Binder variants against a Vibrionaceae GNAT family acetyltransferase

Target, a GNAT family acetyltransferase from Vibrionaceae: MIETPRLLLRKFELSDIESIVELLRNPEFMVYSPTGAMSYEQAIIRFQELLDAYEIHGIGKFALVEKSTGELIGYSGLENFSYQGKNVVELGYRIRPQSRGNGYAVEASSAVLDYAKQIGYSSVLALTEPENGQSQHILKKLGFERCGKGVFENMSVDYFEKCI

Starting minibinder: MNKQDRMYLALFANFARRHMGIEVDEELFDELERYLDENPEELAKFFKNFELPRSERIEAGRRLLERVEGSR

Folding the sequences together gives this model.
Amino acid sequence: MIETPRLLLRKFELSDIESIVELLRNPEFMVYSPTGAMSYEQAIIRFQELLDAYEIHGIGKFALVEKSTGELIGYSGLENFSYQGKNVVELGYRIRPQSRGNGYAVEASSAVLDYAKQIGYSSVLALTEPENGQSQHILKKLGFERCGKGVFENMSVDYFEKCI
Amino acid sequence: MNKQDRMYLALFANFARRHMGIEVDEELFDELERYLDENPEELAKFFKNFELPRSERIEAGRRLLERVEGSR
């Protein structure tokens, strides 16, 4: 669907189930998430949500496929979010541990933000734990600015926003 | 069934609970697995049914459960 120099961004397919369930159950992949590593049942439920998101919500996460290997290395995309009593869209991404530090999150999420602008959004929210310095660095490279603090699913978070 | 096929069955079990009001407990899960293993054409149809619109997936799921019950 969307192509970058090193990545294909596509909707999830049924055949992604094993790869995604393994990632969602991996504590290193799920670091700085409200759940941490998911149980098998939680991962199946989450995969169903990822698979159905576009049909149900008109937006969702993209599977990130590394072109050189054909391997799924994570996801990036948009989900509906409620912030300060308003419905907004939130950018979320995760990269598998062995692919981190190669600029994939910025590469993928830049394409997601361009896509968000093309489909009519004027701003995008993101949130991360205060201790997640790498994610905050990535968000700043993407042009996000800190706009608040709060609690999300029992986790302290910093909110970031970008006008697109 | 291999590991990935059992994951698809877990997806179906979640779908049945969420959209059909049917609990797929361990016994029914095992019966479904056995039935699909014994009936290759039904297994192929089961995988293809994930491509259907939701209402048709519900209908296909109901028919599968009826066939499993009828095979007892």
């Amino acid at each position: 669907m969307i192509e970058t120099p090193r990545l294909l961004l596509r909707k999830f397919e049924l055949s992604d189930i094993e790869s995604i369930v393994e990632l969602l159950r991996n504590p290193e992949f799920m670091v700085y998430s409200p759940t941490g590593a998911m149980s098998y049942e939680q991962a199946i439920i989450r995969f169903q949500e990822l698979l159905d998101a576009y049909e149900i919500h008109g937006i969702g996460k993209f599977a990130l496929v590394e072109k050189s290997t054909g391997e799924l290395i994570g996801y990036s995309g948009l989900e509906n979010f409620s912030y300060q009593g308003k419905n907004v869209v939130e950018l979320g991404y995760r990269i598998r541990p062995q692919s981190r530090g190669n600029g994939y999150a910025v590469e993928a999420s830049s394409a997601v933000l361009d896509y968000a602008k093309q489909i009519g959004y004027s701003s995008v929210l993101a949130l991360t734990e205060p201790e997640n310095g790498q994610s905050q660095h990535i968000l700043k490279k993407l042009g996000f600015e800190r706009c608040g603090k709060g609690v999300f699913e029992n986790m302290s978070v910093d909110y970031f926003e970008k006008c697109i | 069934m291999n590991k990935q096929d059992r994951m698809y069955l877990a997806l179906f079990a979640n779908f049945a609970r969420r959209h059909m009001g049917i609990e797929v407990d361990e016994e029914l899960f095992d019966e479904l697995e056995r039935y699909l293993d014994e009936n290759p054409e039904e297994l192929a149809k089961f995988f293809k049914n994930f491509e259907l619109p939701r209402s048709e997936r519900i209908e296909a799921g109901r028919r599968l459960l009826e066939r499993v019950e009828g095979s007892r």

All structures and binding effects described here were predicted by computation, and none was measured.

1. With R18→V and H19→Y in the binder, the target was predicted to be engaged far better than by the starting design. R18 had grazed target E49, and V18 grazed target Q48. H19 had lacked a steady partner, whereas Y19 hydrogen-bonded to target D52. Binder N14, F15 and R54 also gained contacts with target I45, Q48 and E55, respectively. The pair may have seated this end of helix 1 better, though their contributions were not separated. This variant became the parent.

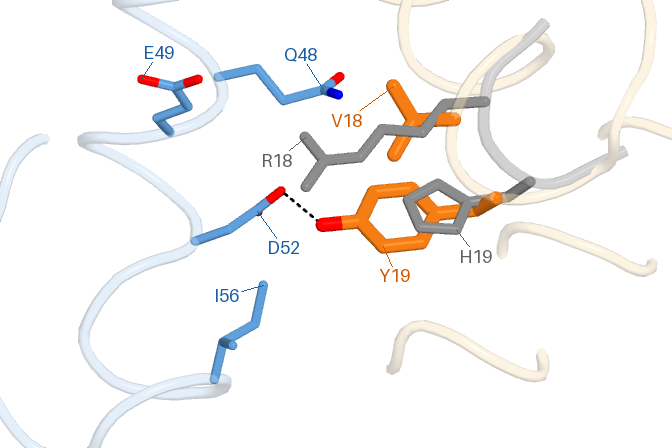
R18→V and H19→Y, with old side chains in gray, new ones in orange, and target Q48, E49, D52 and I56 in blue. Here and below, any dashes link polar atoms that lie close in one sampled model; the text follows the consensus of the predictions, so the two can differ.

2. Predicted binding by the F15→Q, R54→E variant trailed far behind the parent's. The backbone of F15 had hydrogen-bonded to target Q48, and R54 had formed a salt bridge with target E55 while resting against I56. The variant could not be placed reliably on the target. Repulsion between E54 and target E55 was plausible, but Q15 could also have contributed.

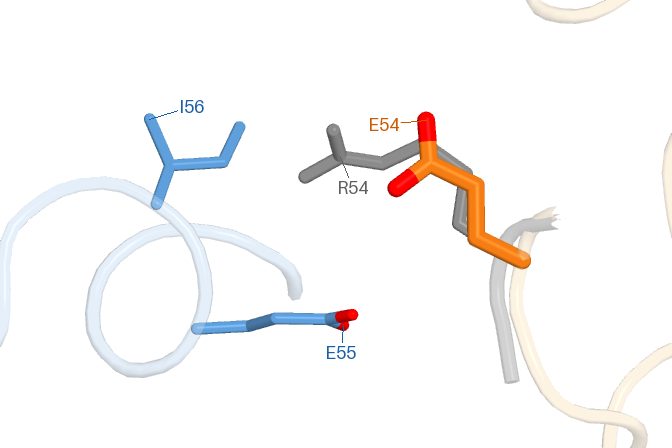
R54→E with target E55 and I56.

3. R54→I was evaluated alone, and the prediction was favorable. This helix 4 position gave up its salt bridge, but isoleucine packed against target D52, E55 and I56 and made a backbone hydrogen bond to E55. Binder F15 gained packing on target Q48, binder Y19 on target I56, and binder R57 formed a salt bridge with target D52. Close packing apparently outweighed the lost charge pair. I54 was carried forward.

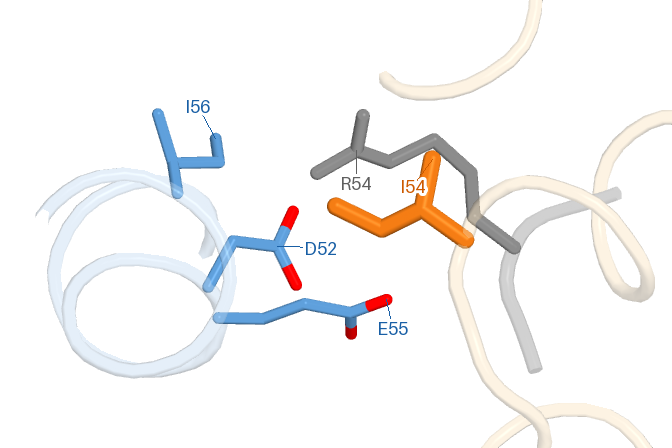
R54→I with target D52, E55 and I56.

4. The computed affinity of the A10→W, L11→T variant decreased sharply. In helix 1, A10 had fitted against target Y40 and I44, while W10 kept only Y40. L11 had lain against target I17, F47 and Q48, while T11 merely skimmed I17, I44 and Q48. Excess bulk at one position, lost hydrophobic packing at the other, or both could have been responsible.

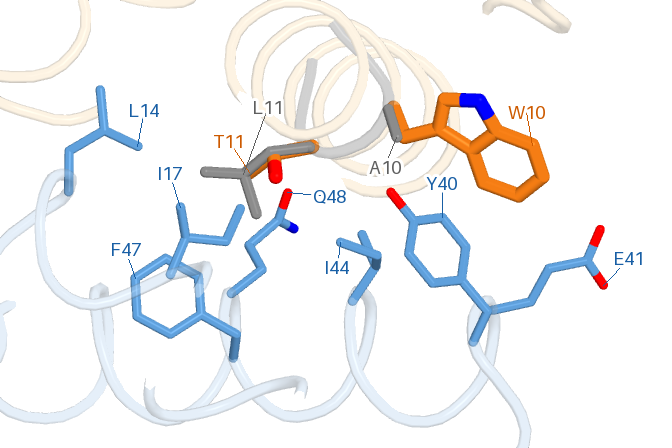
A10→W and L11→T with target I17, Y40, I44, F47 and Q48.

5. With Y8→I and F47→K in the binder, modelled engagement was better than the parent's. I8, in helix 1, covered target L14 and I17 as tyrosine had, and K47, in helix 3, stayed as marginal to target L14 as phenylalanine. Binder K3 gained packing on target E18, and binder Q4 gained contacts with target S15 and I17, while binder Y19 lost its packing on target I56. The smaller I8 may have let the start of helix 1 settle closer, but neither substitution was isolated. Both entered the parent.

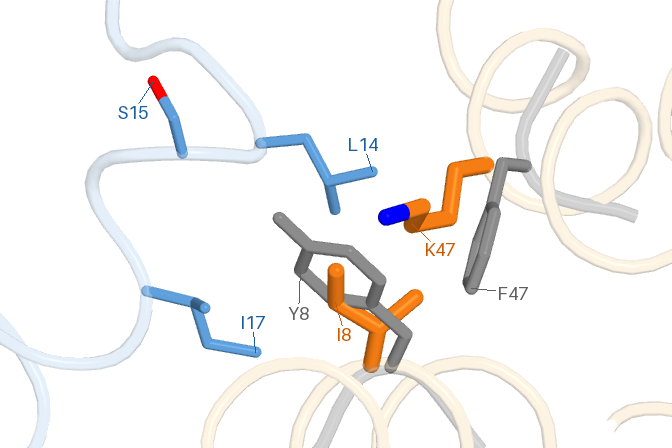
Y8→I and F47→K with target L14, S15 and I17.

6. Predicted binding by the R17→K variant resembled that of the parent. The arginine, in helix 1, had only brushed target I45, and lysine kept the charge without any steady contact, so there was probably little to lose. The parent was retained.

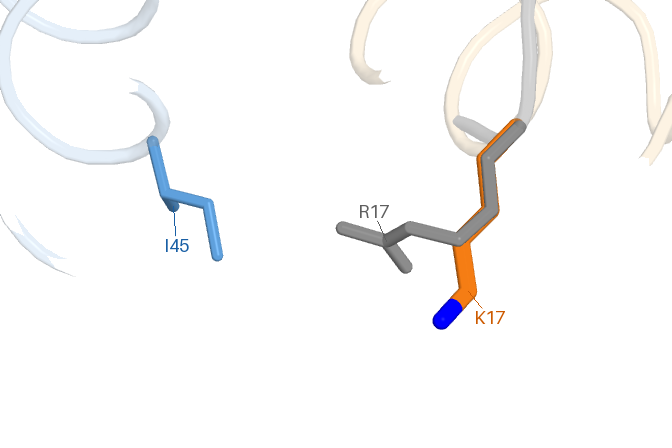
R17→K with target I45.

7. N14→F and R57→K were evaluated together, and the prediction was strongly unfavorable. N14 had rested on target I45, whereas F14 spread across target E41, I44 and I45. K57 preserved the salt bridge to target D52, and binder Q4 lost its packing on target I17. The ring may have displaced helix 1 despite touching more of the target, although a cost from lysine could not be excluded.

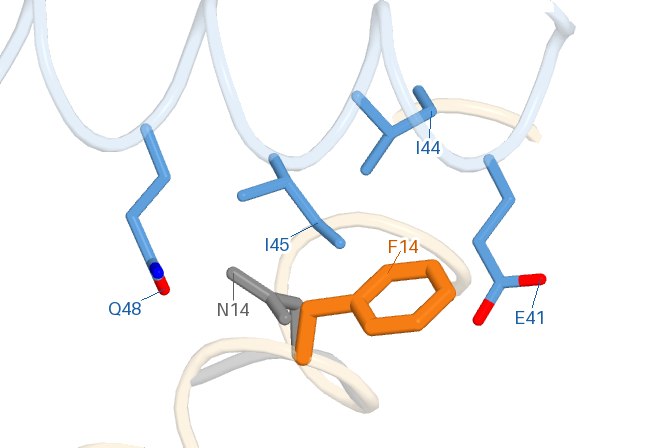
N14→F with target E41, I44, I45 and Q48.

8. The expected affinity of the L11→Q, I54→F variant fell steeply. Q11 still met target I17 and Q48 and hydrogen-bonded to the backbone of I44, but it lost target F47. F54 kept the contacts of I54. Binder I8, N14 and F15 each lost packing, although N14 gained a hydrogen bond to target Q48. A polar amide in a largely hydrophobic site was a likely cost, unresolved from that of the larger F54.

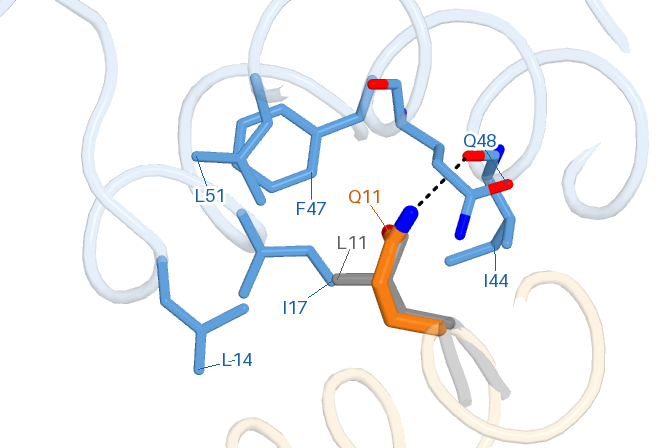
L11→Q with target L14, I17, I44, F47, Q48 and L51.

9. With R6→M and R17→K in place, the target was predicted to be engaged about as well as by the parent. Both R6 and M6 made only glancing contact with target Y40, K17 lost a faint contact with target I45, and binder Y19 regained target I56. Both substituted helix 1 positions appeared peripheral, and neither change was kept.

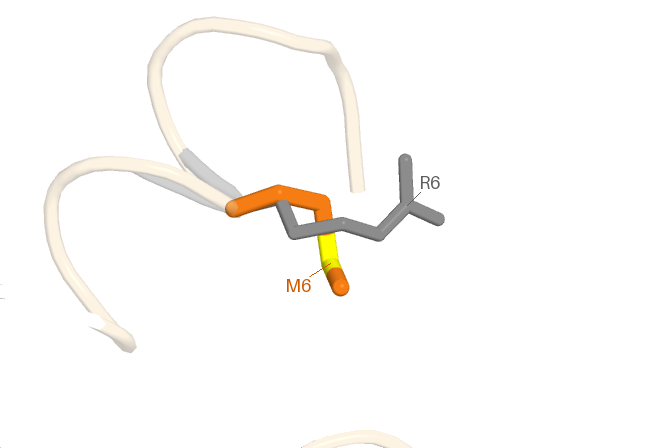
R6→M, with no target residue near enough to be drawn.

10. Computed binding by the A10→Q, N14→F variant fell far short of the parent's. Q10 touched target Y40 but lost I44, as tryptophan had, and F14 added target Q48 to I45. Binder I54 lost its packing on target D52, while binder R57 gained a salt bridge to target E55. Crowding along helix 1 again seemed possible, though either larger side chain could have caused it.

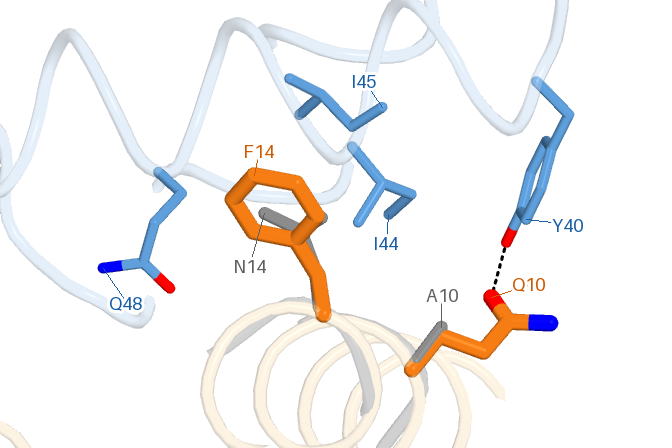
A10→Q and N14→F with target Y40, I44, I45 and Q48.

11. For M7→A with K47→L, the predicted effect on binding was unfavorable. M7 had spanned target I17, E18, V21 and Y40, of which alanine reached only I17. L47, like lysine, scarcely met target L14. Binder K3 lost its salt bridge to target E18, and binder Q4 exchanged target S15 and I17 for E18. Losing methionine's long, flexible hydrophobic side chain seemed the likelier cause, but it was not tested alone.

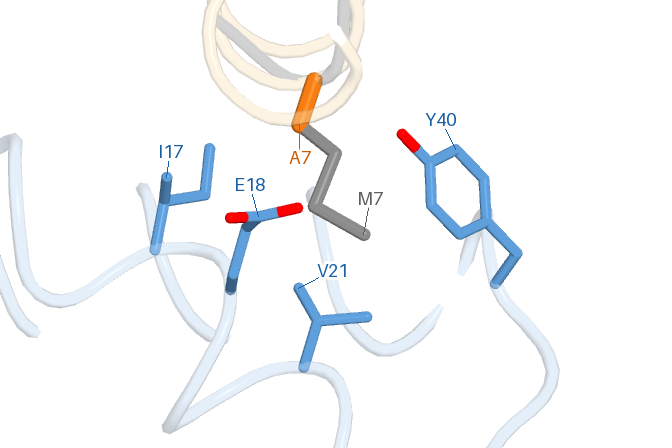
M7→A with target I17, E18, V21 and Y40.

12. The F15→S variant's modelled affinity was maintained. The ring had leaned on target Q48, and serine instead hydrogen-bonded to that residue through both side chain and backbone. Polar contacts apparently compensated for the lost packing. The parent kept F15.

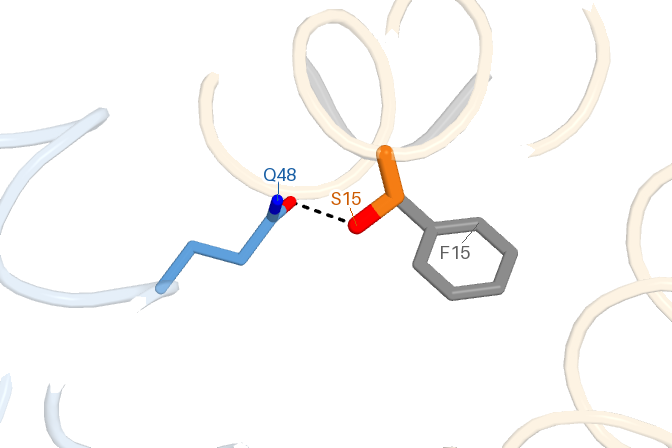
F15→S with target Q48.

13. With S71→A in place, predicted engagement was about equal to the parent's. Neither residue, at the end of helix 4, made a lasting contact with the target, which was consistent with the outcome. The substitution was not retained.

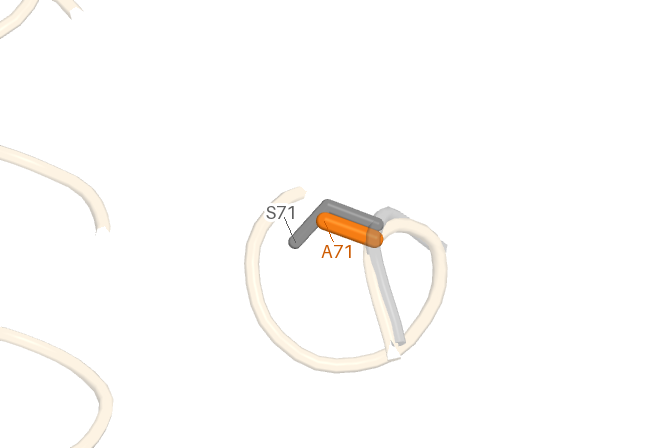
S71→A, with no target residue close enough to show.

14. Predicted binding by the L11→F variant lagged far behind the parent's. Phenylalanine kept target I17, F47 and Q48 and added L14, I44 and L51, and binder Y19 gained target Q48. However, binder Q4 and I8 both lost their packing on target I17. The site seemed to require leucine's size and shape as well as hydrophobicity, with the rigid ring perhaps prying the start of helix 1 away.

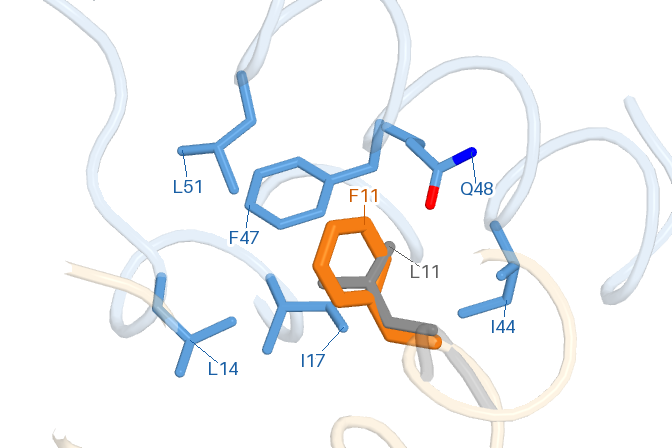
L11→F with target L14, I17, I44, F47, Q48 and L51.

15. N14→R was evaluated alone, and the computed effect was unfavorable. Arginine rested on target I45 as asparagine had, and binder R57 gained a salt bridge to target E55. Binder Q4 and F15, however, lost packing on target I17 and Q48, respectively. Together with the F14 variants, this suggested that a large side chain here disturbed neighboring contacts.

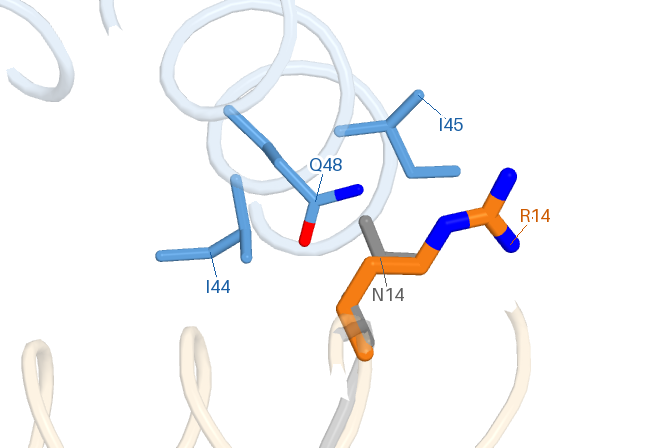
N14→R with target I44, I45 and Q48.

16. The Q4→A variant's expected affinity was essentially unchanged. Q4 had hydrogen-bonded to the backbone of target S15 and packed against I17, whereas alanine only grazed target I17 and E18. These contacts near the tip of helix 1 apparently contributed little. The parent kept Q4.

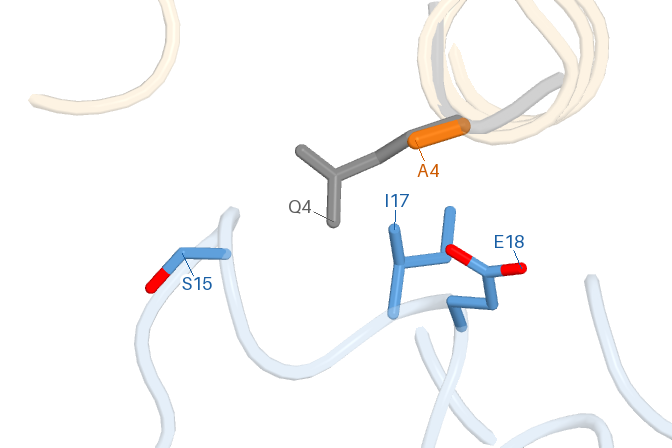
Q4→A with target S15, I17 and E18.

17. With F50→L in helix 3, the target was modelled as engaged about as well as by the parent. Leucine preserved the packing on target L14, suggesting that an aliphatic side chain sufficed. Binder E51 also reached target L14 and binder R57 paired with target E55, while binder Q4 lost target I17. The parent was unchanged.

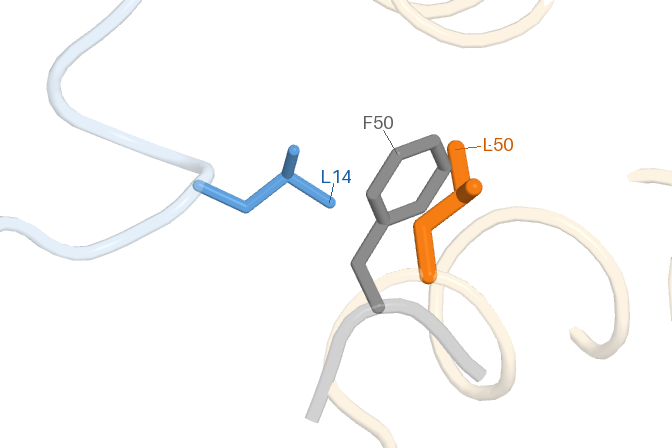
F50→L with target L14.

18. Predicted binding by the F15→D, F50→N variant trailed that of the parent. D15 replaced packing on target Q48 with a hydrogen bond but brought a negative charge near target D52. N50 largely lost the contact with target L14. Binder I8 lost target I17, while binder N14 and E51 gained target Q48 and L14, respectively. Since S15 and L50 had each been tolerated in the binder, charge repulsion, lost hydrophobic cover or both were plausible causes.

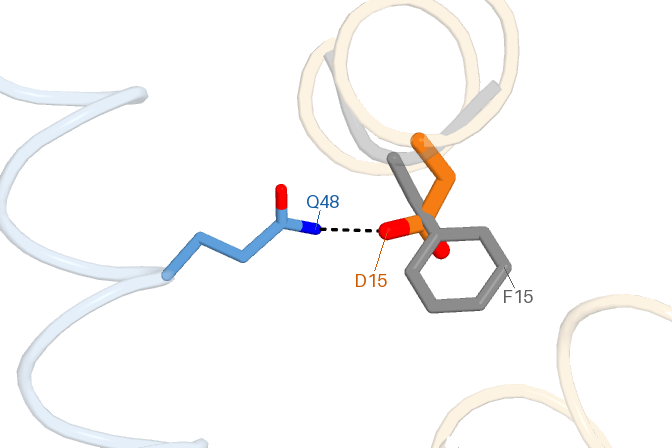
F15→D with target Q48.

The best design was variant 5, carrying Y8→I, R18→V, H19→Y, F47→K and R54→I. It had a confidently modelled interface and was predicted to bind far better than the starting design.

Final sequence: MNKQDRMILALFANFARVYMGIEVDEELFDELERYLDENPEELAKFKKNFELPISERIEAGRRLLERVEGSR

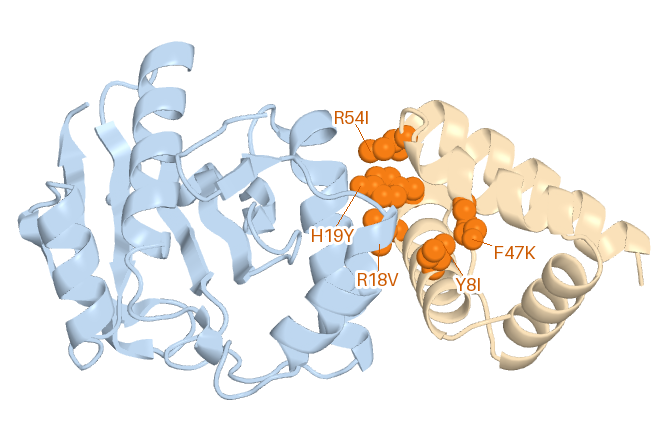
The final complex, with the target in pale blue, the binder in pale orange, and side chains that differ from the start as orange spheres.

The predictions favored a closely fitted hydrophobic face on binder helix 1: a long M7 across target I17, E18, V21 and Y40, I8 on target L14 and I17, and leucine at position 11 against target I17, F47 and Q48. Compact A10 and N14 suited the surface formed by target Y40, I44 and I45. Beyond helix 1, they favored phenylalanine or leucine at binder position 50 over target L14, and I54 against target D52, E55 and I56, with binder R57 pairing with D52. Binder V18 and Y19 were favored as a pair, although the final contacts did not explain why.

Binder positions 4, 6, 17 and 71 tolerated the substitutions tried, and position 15 accepted phenylalanine or serine against target Q48. The predictions disfavored binder F11 and R14 directly. Paired substitutions suggested, less firmly, avoiding a short side chain at 7, bulk at 10 or 14, polar residues at 11 or 50, and negative charge at 15 or 54 near target D52 and E55.